Engineer: The starting design is a 78-residue minibinder: GPEEERLHQEKAKEAIAEGRAFVARESIDLKDGRAMLAKLQLNFANASLYVSDPALYKSLKDQLHETIAALKAKMASQ

Its target is a ribbon-helix-helix domain-containing protein from Rhodobacterales: MCRLFVGADTSFWESNTRVFRVDGALLSLEIENFYWDVLERIARRDGMNTEQLVNTLYFEAIDADHTEGSFASFLRVCCGRFLDLLQKGEIPDDDTPIRELDADATLKREKQPRLRVVYEA

Predicted structure:
Amino acid sequence: MCRLFVGADTSFWESNTRVFRVDGALLSLEIENFYWDVLERIARRDGMNTEQLVNTLYFEAIDADHTEGSFASFLRVCCGRFLDLLQKGEIPDDDTPIRELDADATLKREKQPRLRVVYEA
Amino acid sequence: GPEEERLHQEKAKEAIAEGRAFVARESIDLKDGRAMLAKLQLNFANASLYVSDPALYKSLKDQLHETIAALKAKMASQ
Repeated sequence: MCRLFVGADTSFWESNTRVFRVDGALLSLEIENFYWDVLERIARRDGMNTEQLVNTLYFEAIDADHTEGSFASFLRVCCGRFLDLLQKGEIPDDDTPIRELDADATLKREKQPRLRVVYEA
Repeated sequence: GPEEERLHQEKAKEAIAEGRAFVARESIDLKDGRAMLAKLQLNFANASLYVSDPALYKSLKDQLHETIAALKAKMASQ
């Protein structure tokens, strides 16, 4: 793999624990600095800081009854999906806030290509 | 501080009132609905961050949660 992955900034793999005030209590989150950087990038798109984004996603996950894995795992997957959707052009590479996007249309497109590949293989 | 807490309390109350009025309309534009939902969610996050009084926070949380749920239901019915 031409050192592309192992040669990256080692700080990306260092975990950083941040404590957030969420829902009247303190929430301790430990994730790798790479994901803290992506969360900050997502937050800036919508005019938020990381604490506001974490709070927003926390309540959205609870409201949707999201129970898969830990909240840290949920945030890491959100980061991965942001980068994937950005690469695919589903999230424009500009200053358009994520809150202005048609999430239902994007979610529908994600399911269709995967289902079509399964049936055609 | 106390001044920042008062600001976010006031903004949350304004967002709740605006959201309730929006939901009360006969019909809505879904793009405007998404913008209103985002405004309510941001004010929920700010109340969670900045409103330290437990009774006040619980009151704002309950009203924001109710208003968000009503808005989602309104949007789903359009």

How does the binder sit?

Analyst: All the structures and binding effects here are computed predictions, not laboratory measurements. The binder leans mainly on its second helix. Its A38 rests against target R99, F44 against F59, A45 against Q52, and L49 against E51, Q52 and N55. Binder N46 hydrogen-bonds to target Q52, while binder S48 touches F59 and hydrogen-bonds to N55 and the backbone of D23. From the third helix, Y57 packs and hydrogen-bonds with target D23, and K61 and K72 form salt bridges with target D23 and D63, respectively.

Engineer: What does A45N do in the binder's second helix?

Analyst: It is predicted to be harmful. The alanine's methyl group sits against target Q52, and with asparagine there the mutant has no reliable pose. A larger, polar amide may be hard to accommodate, though that is only an inference. Alanine stays.

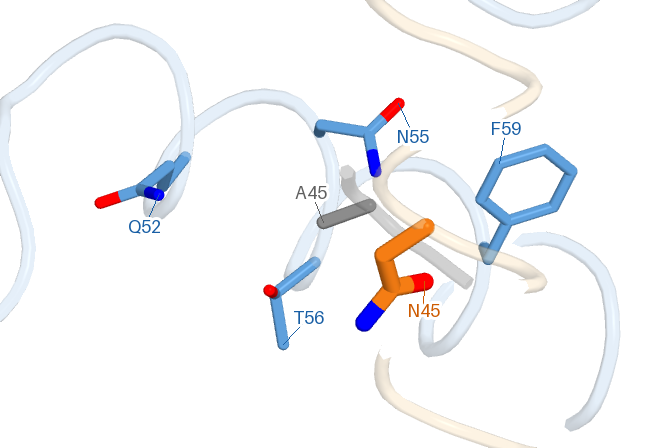
Binder mutation A45N with target Q52, N55, T56 and F59; the old side chain is gray, the new one orange and the target's residues blue. Here and below, any dashes link polar atoms that lie close in one sampled model; a bond that most other predictions lack is treated as absent in the text.

Engineer: And A45T, at the same position?

Analyst: That is predicted to be tolerated. Threonine lies against target Q52 as alanine does, perhaps because it is still fairly compact. Binder Y57 picks up target G24, while the binder's contacts with target R99 and D63 drop away. With no net gain, the starting design remains the best so far.

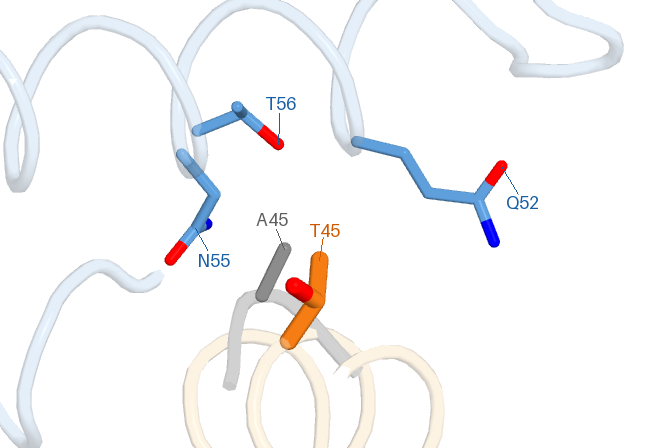
Binder mutation A45T beside target Q52, N55 and T56.

Engineer: What about its neighbor, with F44L?

Analyst: Predicted binding is improved. Both side chains meet the ring of target F59, and binder A45 now also reaches target T56. Leucine keeps the contact hydrophobic with less bulk, which may let the helix settle more snugly. F44L is carried forward.

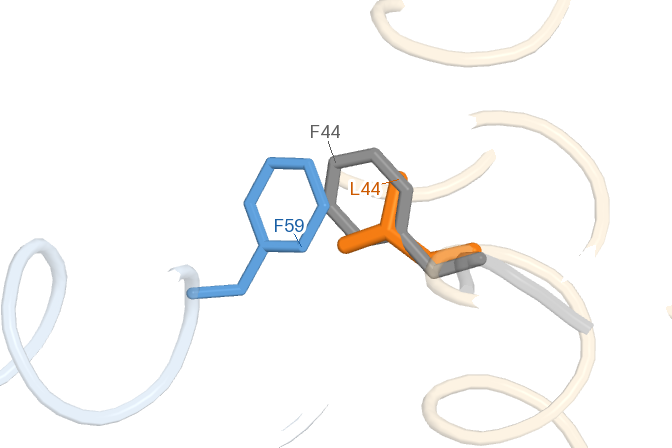
Binder mutation F44L with target F59.

Engineer: How does Y57M fare in the third helix?

Analyst: It underperforms badly in silico. Tyrosine hydrogen-bonds to target D23 and lies against D23 and G24, whereas methionine keeps only the D23 packing. New backbone hydrogen bonds from binder S48 and V51 to target R21, and a contact between binder R34 and target D102, do not compensate. The cost could come from losing the hydroxyl, the rigid ring or both. Tyrosine stays.

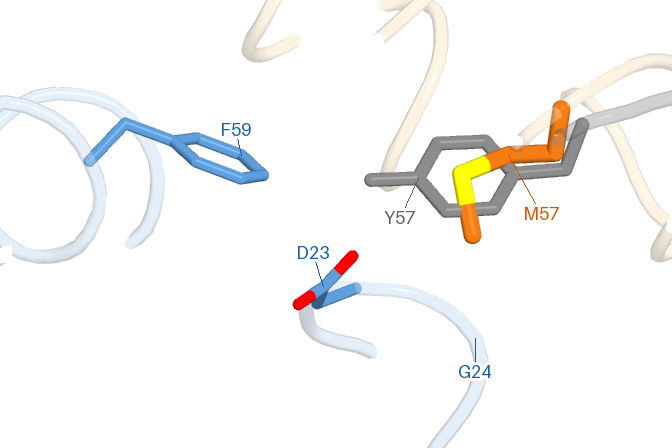
Binder mutation Y57M near target D23, G24 and F59.

Engineer: What happens with A45Q?

Analyst: It is predicted to be very damaging. In the best design so far, the alanine nestles against target N55 and T56, and the glutamine mutant cannot be placed with confidence. Together with asparagine and threonine, this suggests a space that admits only compact side chains.

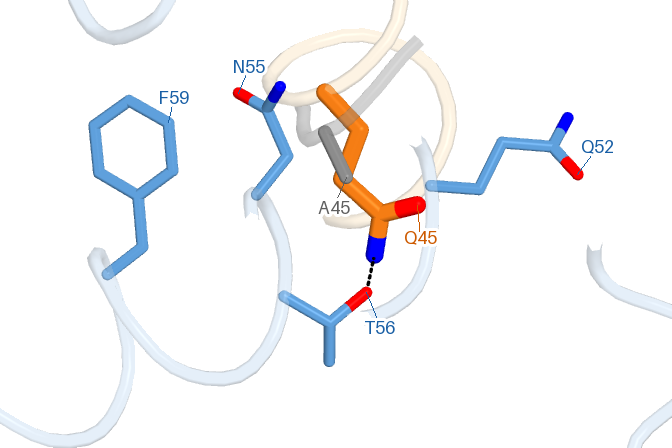
Binder mutation A45Q with target Q52, N55, T56 and F59.

Engineer: And the double mutant S52E/H65F?

Analyst: It outperforms the best design so far in silico. In the binder's loop, serine only grazes target R21, while the longer glutamate lies against it and brings a complementary charge. In the third helix, histidine hardly reaches target F59, while phenylalanine packs with it, adding nonpolar surface. Either mutation could account for the gain, and both are carried forward with F44L.

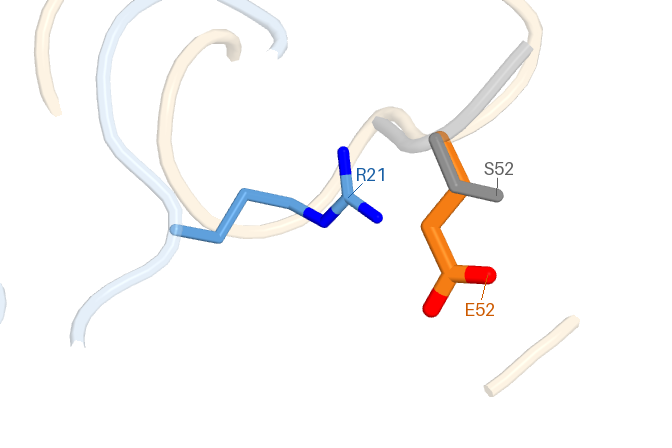
Binder mutation S52E with target R21.

Engineer: What does L49P/K61M do?

Analyst: Predicted binding is sharply reduced. Binder L49 normally touches target E51, and binder K61 pairs with target D23, but the mutant has no trustworthy pose. Proline tends to disrupt a helix, and methionine cannot form a salt bridge. Both are plausible causes, and neither mutation is kept.

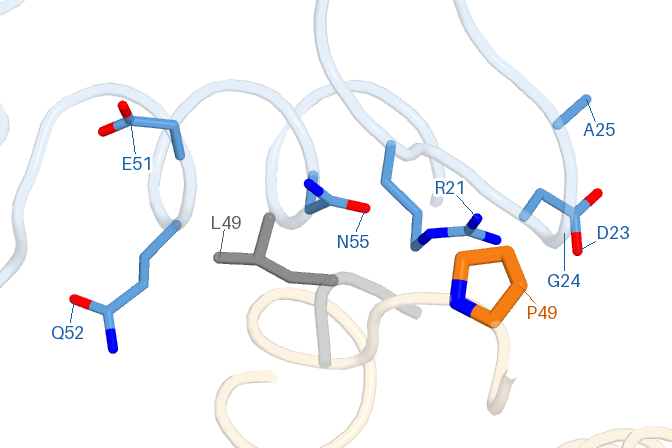
Binder mutation L49P, laid onto the earlier design's pose, near target R21, D23, E51, Q52 and N55.

Engineer: How about L49I?

Analyst: It is predicted to be strongly advantageous. Leucine at this stage contacts only target E51, whereas isoleucine spans E51, Q52 and N55. Branching closer to the backbone may fit better against the carbon portions of these polar side chains. Elsewhere, binder Q41 gains a hydrogen bond to target E60, and binder R34 meets target D102, although binder A45, E52 and Y57 lose their packing with T56, R21 and G24, respectively. L49I joins the best design so far.

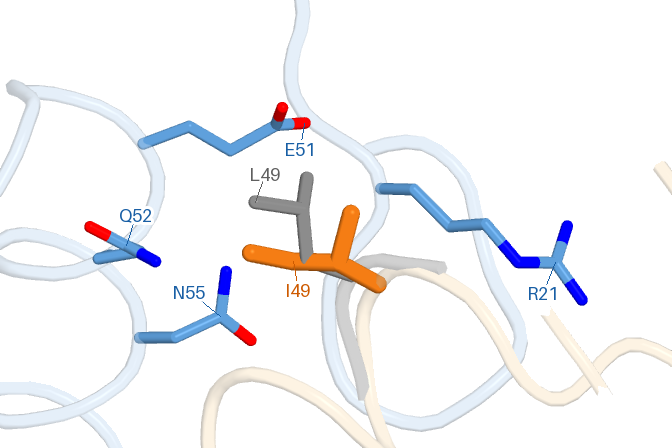
Binder mutation L49I among target R21, E51, Q52 and N55.

Engineer: What comes of Q41N/V51Y?

Analyst: This mutant underperforms in silico. Binder Q41 hydrogen-bonds to target E60, but asparagine, one carbon shorter, only brushes T56 and E60. In the loop, valine scarcely meets target R21, while tyrosine makes a backbone hydrogen bond to it. The lost reach at 41 may outweigh that bond, but the tyrosine could carry its own cost. Both are set aside.

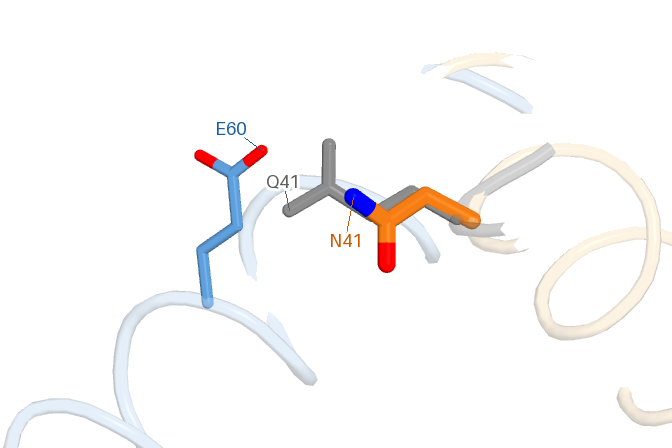
Binder mutation Q41N with target E60.

Engineer: And R34K/L44K, both in the second helix?

Analyst: The pair is predicted to be very harmful. Binder R34 rests on target D102, while its replacement only skims E100. Lysine at 44 still meets target F59, but puts a charge where leucine offers a purely hydrophobic surface. The binder also loses its hydrogen bond to E60, its salt bridge to D63 and the contact of its A45 with N55. Partly burying that charge is a likely cost, though the two mutations are not separated. Neither is kept.

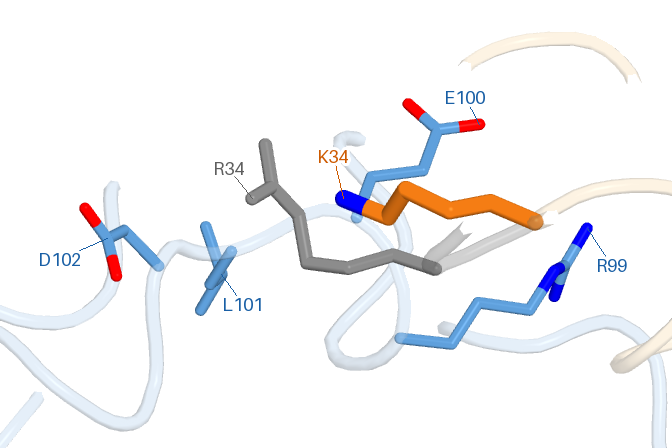
Binder mutation R34K near target R99, E100, L101 and D102.

Engineer: What about K58Q in the third helix?

Analyst: Predicted binding is unchanged. Neither lysine nor glutamine makes a lasting contact with the target, so this charge seems to matter little to the interface. Lysine stays.

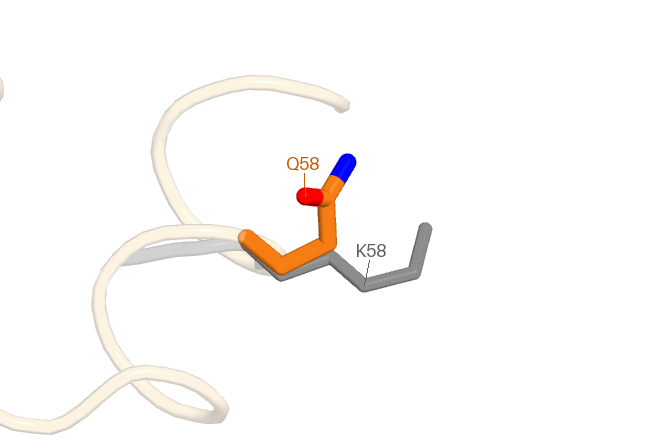
Binder mutation K58Q, with no target residue close enough to be drawn.

Engineer: How does L44I compare?

Analyst: Predicted binding is reduced. Isoleucine still touches target F59, but the hydrogen bond between binder Q41 and target E60 disappears. Since leucine outranks both phenylalanine and isoleucine here, shape appears to matter as well as hydrophobicity. Leucine is retained.

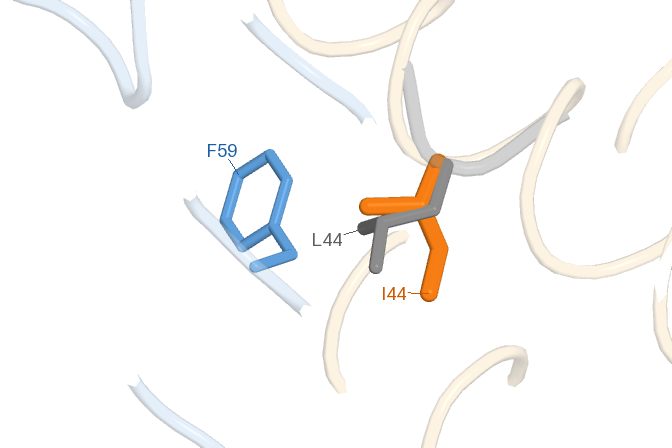
Binder mutation L44I with target F59.

Engineer: What does A45H do?

Analyst: It is predicted to be severely damaging. Alanine sits against target N55, while histidine lies against T56 and F59 instead. Binder E52 and Y57 regain target R21 and G24, but binder R34, A38 and Q41 lose D102, R99 and E60. The bulky ring probably shifts that stretch of the second helix away from the target, so alanine stays.

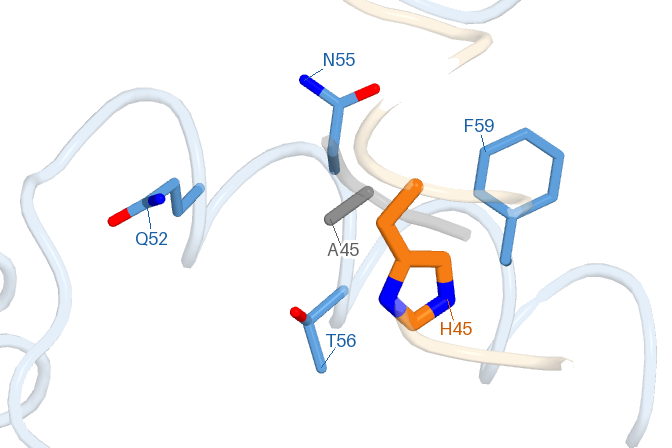
Binder mutation A45H with target Q52, N55, T56 and F59.

Engineer: And the charge reversal K39D?

Analyst: It is predicted to be harmless. Although position 39 belongs to the binder's second helix, neither side chain engages the target steadily. The mutation brings no advantage and is not carried forward.

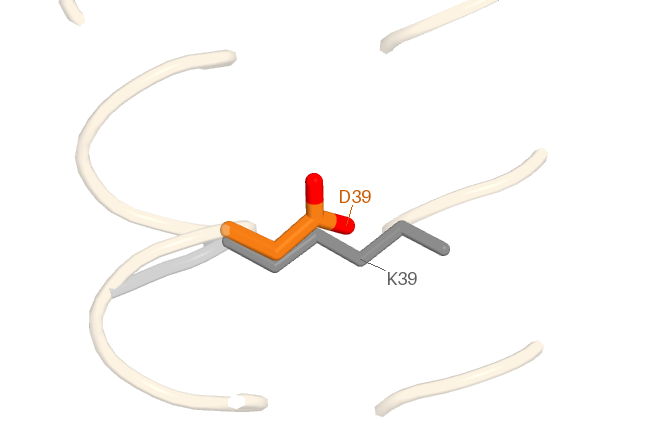
Binder mutation K39D, with no target residue near enough to show.

Engineer: What happens with F65K?

Analyst: It is predicted to be tolerated. Phenylalanine's packing with target F59 gives way to a salt bridge between the lysine and target D63. Meanwhile, binder K72 loses its own bridge to D63, and binder A45 loses target N55. This looks like an even trade, so an aromatic ring is apparently optional here. The best design so far keeps F65.

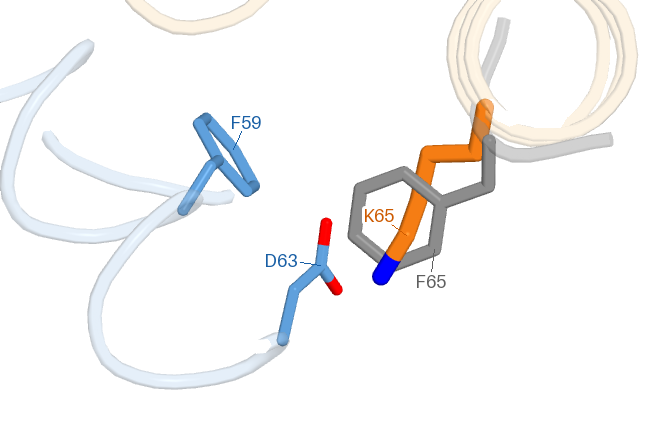
Binder mutation F65K beside target F59 and D63.

Engineer: How about E52D in the loop?

Analyst: Predicted binding stays about the same. Glutamate now only grazes target R21, whereas aspartate forms a salt bridge with it, and binder A45 loses its contact with target N55. The two effects may cancel, or the bridge may be worth little in competition with water. Glutamate remains.

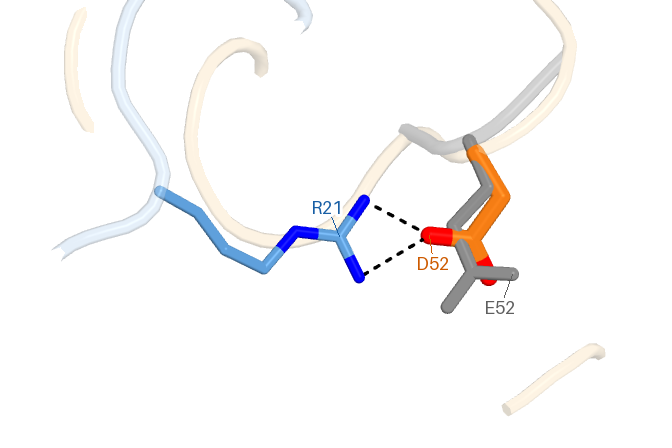
Binder mutation E52D with target R21.

Engineer: What does Y57F do?

Analyst: It is predicted to be harmless. Phenylalanine gives up the hydrogen bond to target D23 but still lies against that residue. Methionine also lacks the bond and fares far worse, albeit in an earlier design, which suggests that the ring matters more than the hydroxyl. Tyrosine is kept.

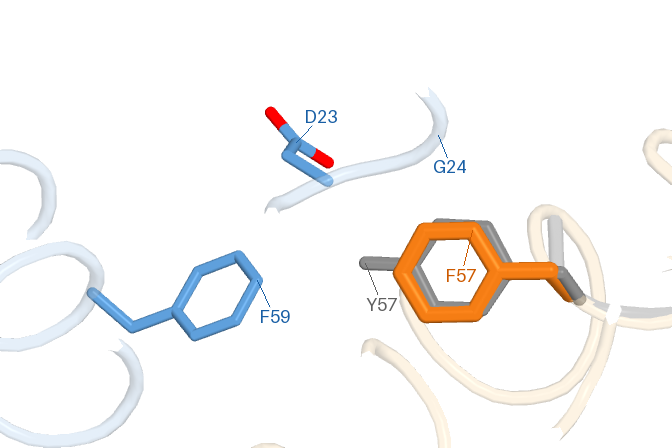
Binder mutation Y57F near target D23, G24 and F59.

Engineer: And A45L/I49H?

Analyst: That mutant underperforms by a wide margin in silico. Binder A45 and I49 together cover target E51, Q52 and N55, and with both replaced no dependable pose emerges. Leucine may crowd position 45, and histidine may fit poorly where isoleucine sits, but their shares cannot be told apart. Neither is adopted.

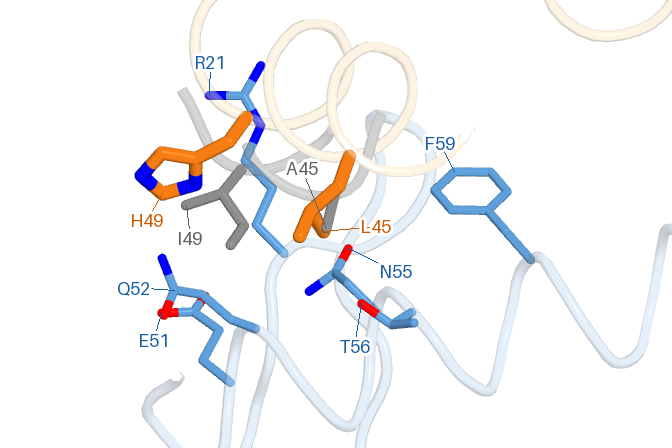
Binder mutations A45L/I49H with target R21, E51, Q52, N55, T56 and F59.

Engineer: Which design ranks highest overall?

Analyst: The one carrying F44L/L49I/S52E/H65F. Its predicted binding is greatly improved over the start, and its interface is modelled with confidence. Its sequence is: GPEEERLHQEKAKEAIAEGRAFVARESIDLKDGRAMLAKLQLNLANASIYVEDPALYKSLKDQLFETIAALKAKMASQ

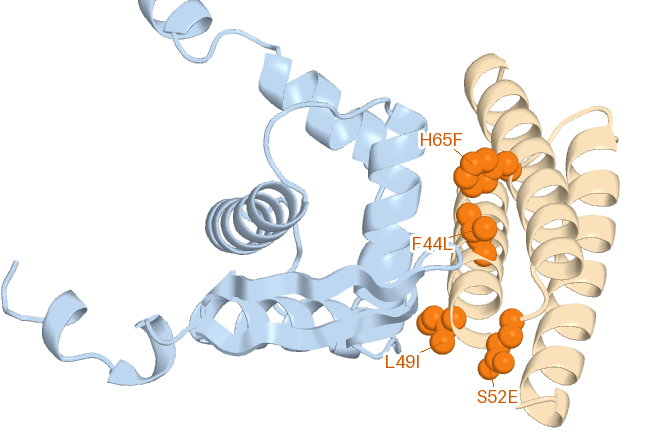
The whole final complex, with the target pale blue, the binder pale orange and the side chains that differ from the start as orange spheres.

Engineer: So what does this target want from a binder?

Analyst: The predictions favor a closely fitting second helix, with leucine at 44 against target F59, a compact residue such as alanine at 45, and isoleucine at 49 across target E51, Q52 and N55. Around these, binder Q41, N46 and S48 hydrogen-bond to target E60, Q52, and N55 and the D23 backbone, respectively, though no mutant isolates their contributions.

In the third helix, they favor an aromatic ring at 57 against target D23, alongside the salt bridge from binder K61. Position 65 can offer either phenylalanine to target F59 or lysine to target D63. Loop position 52 accepts either acidic residue near target R21, and positions 39 and 58 tolerate the charge changes tried.

They disfavor amides or bulky residues at 45, phenylalanine or isoleucine at 44, and methionine at 57. Lysine at 44, proline or histidine at 49, a shorter side chain at 41 and loss of the charge at 61 also look risky, although that evidence comes only from double mutants.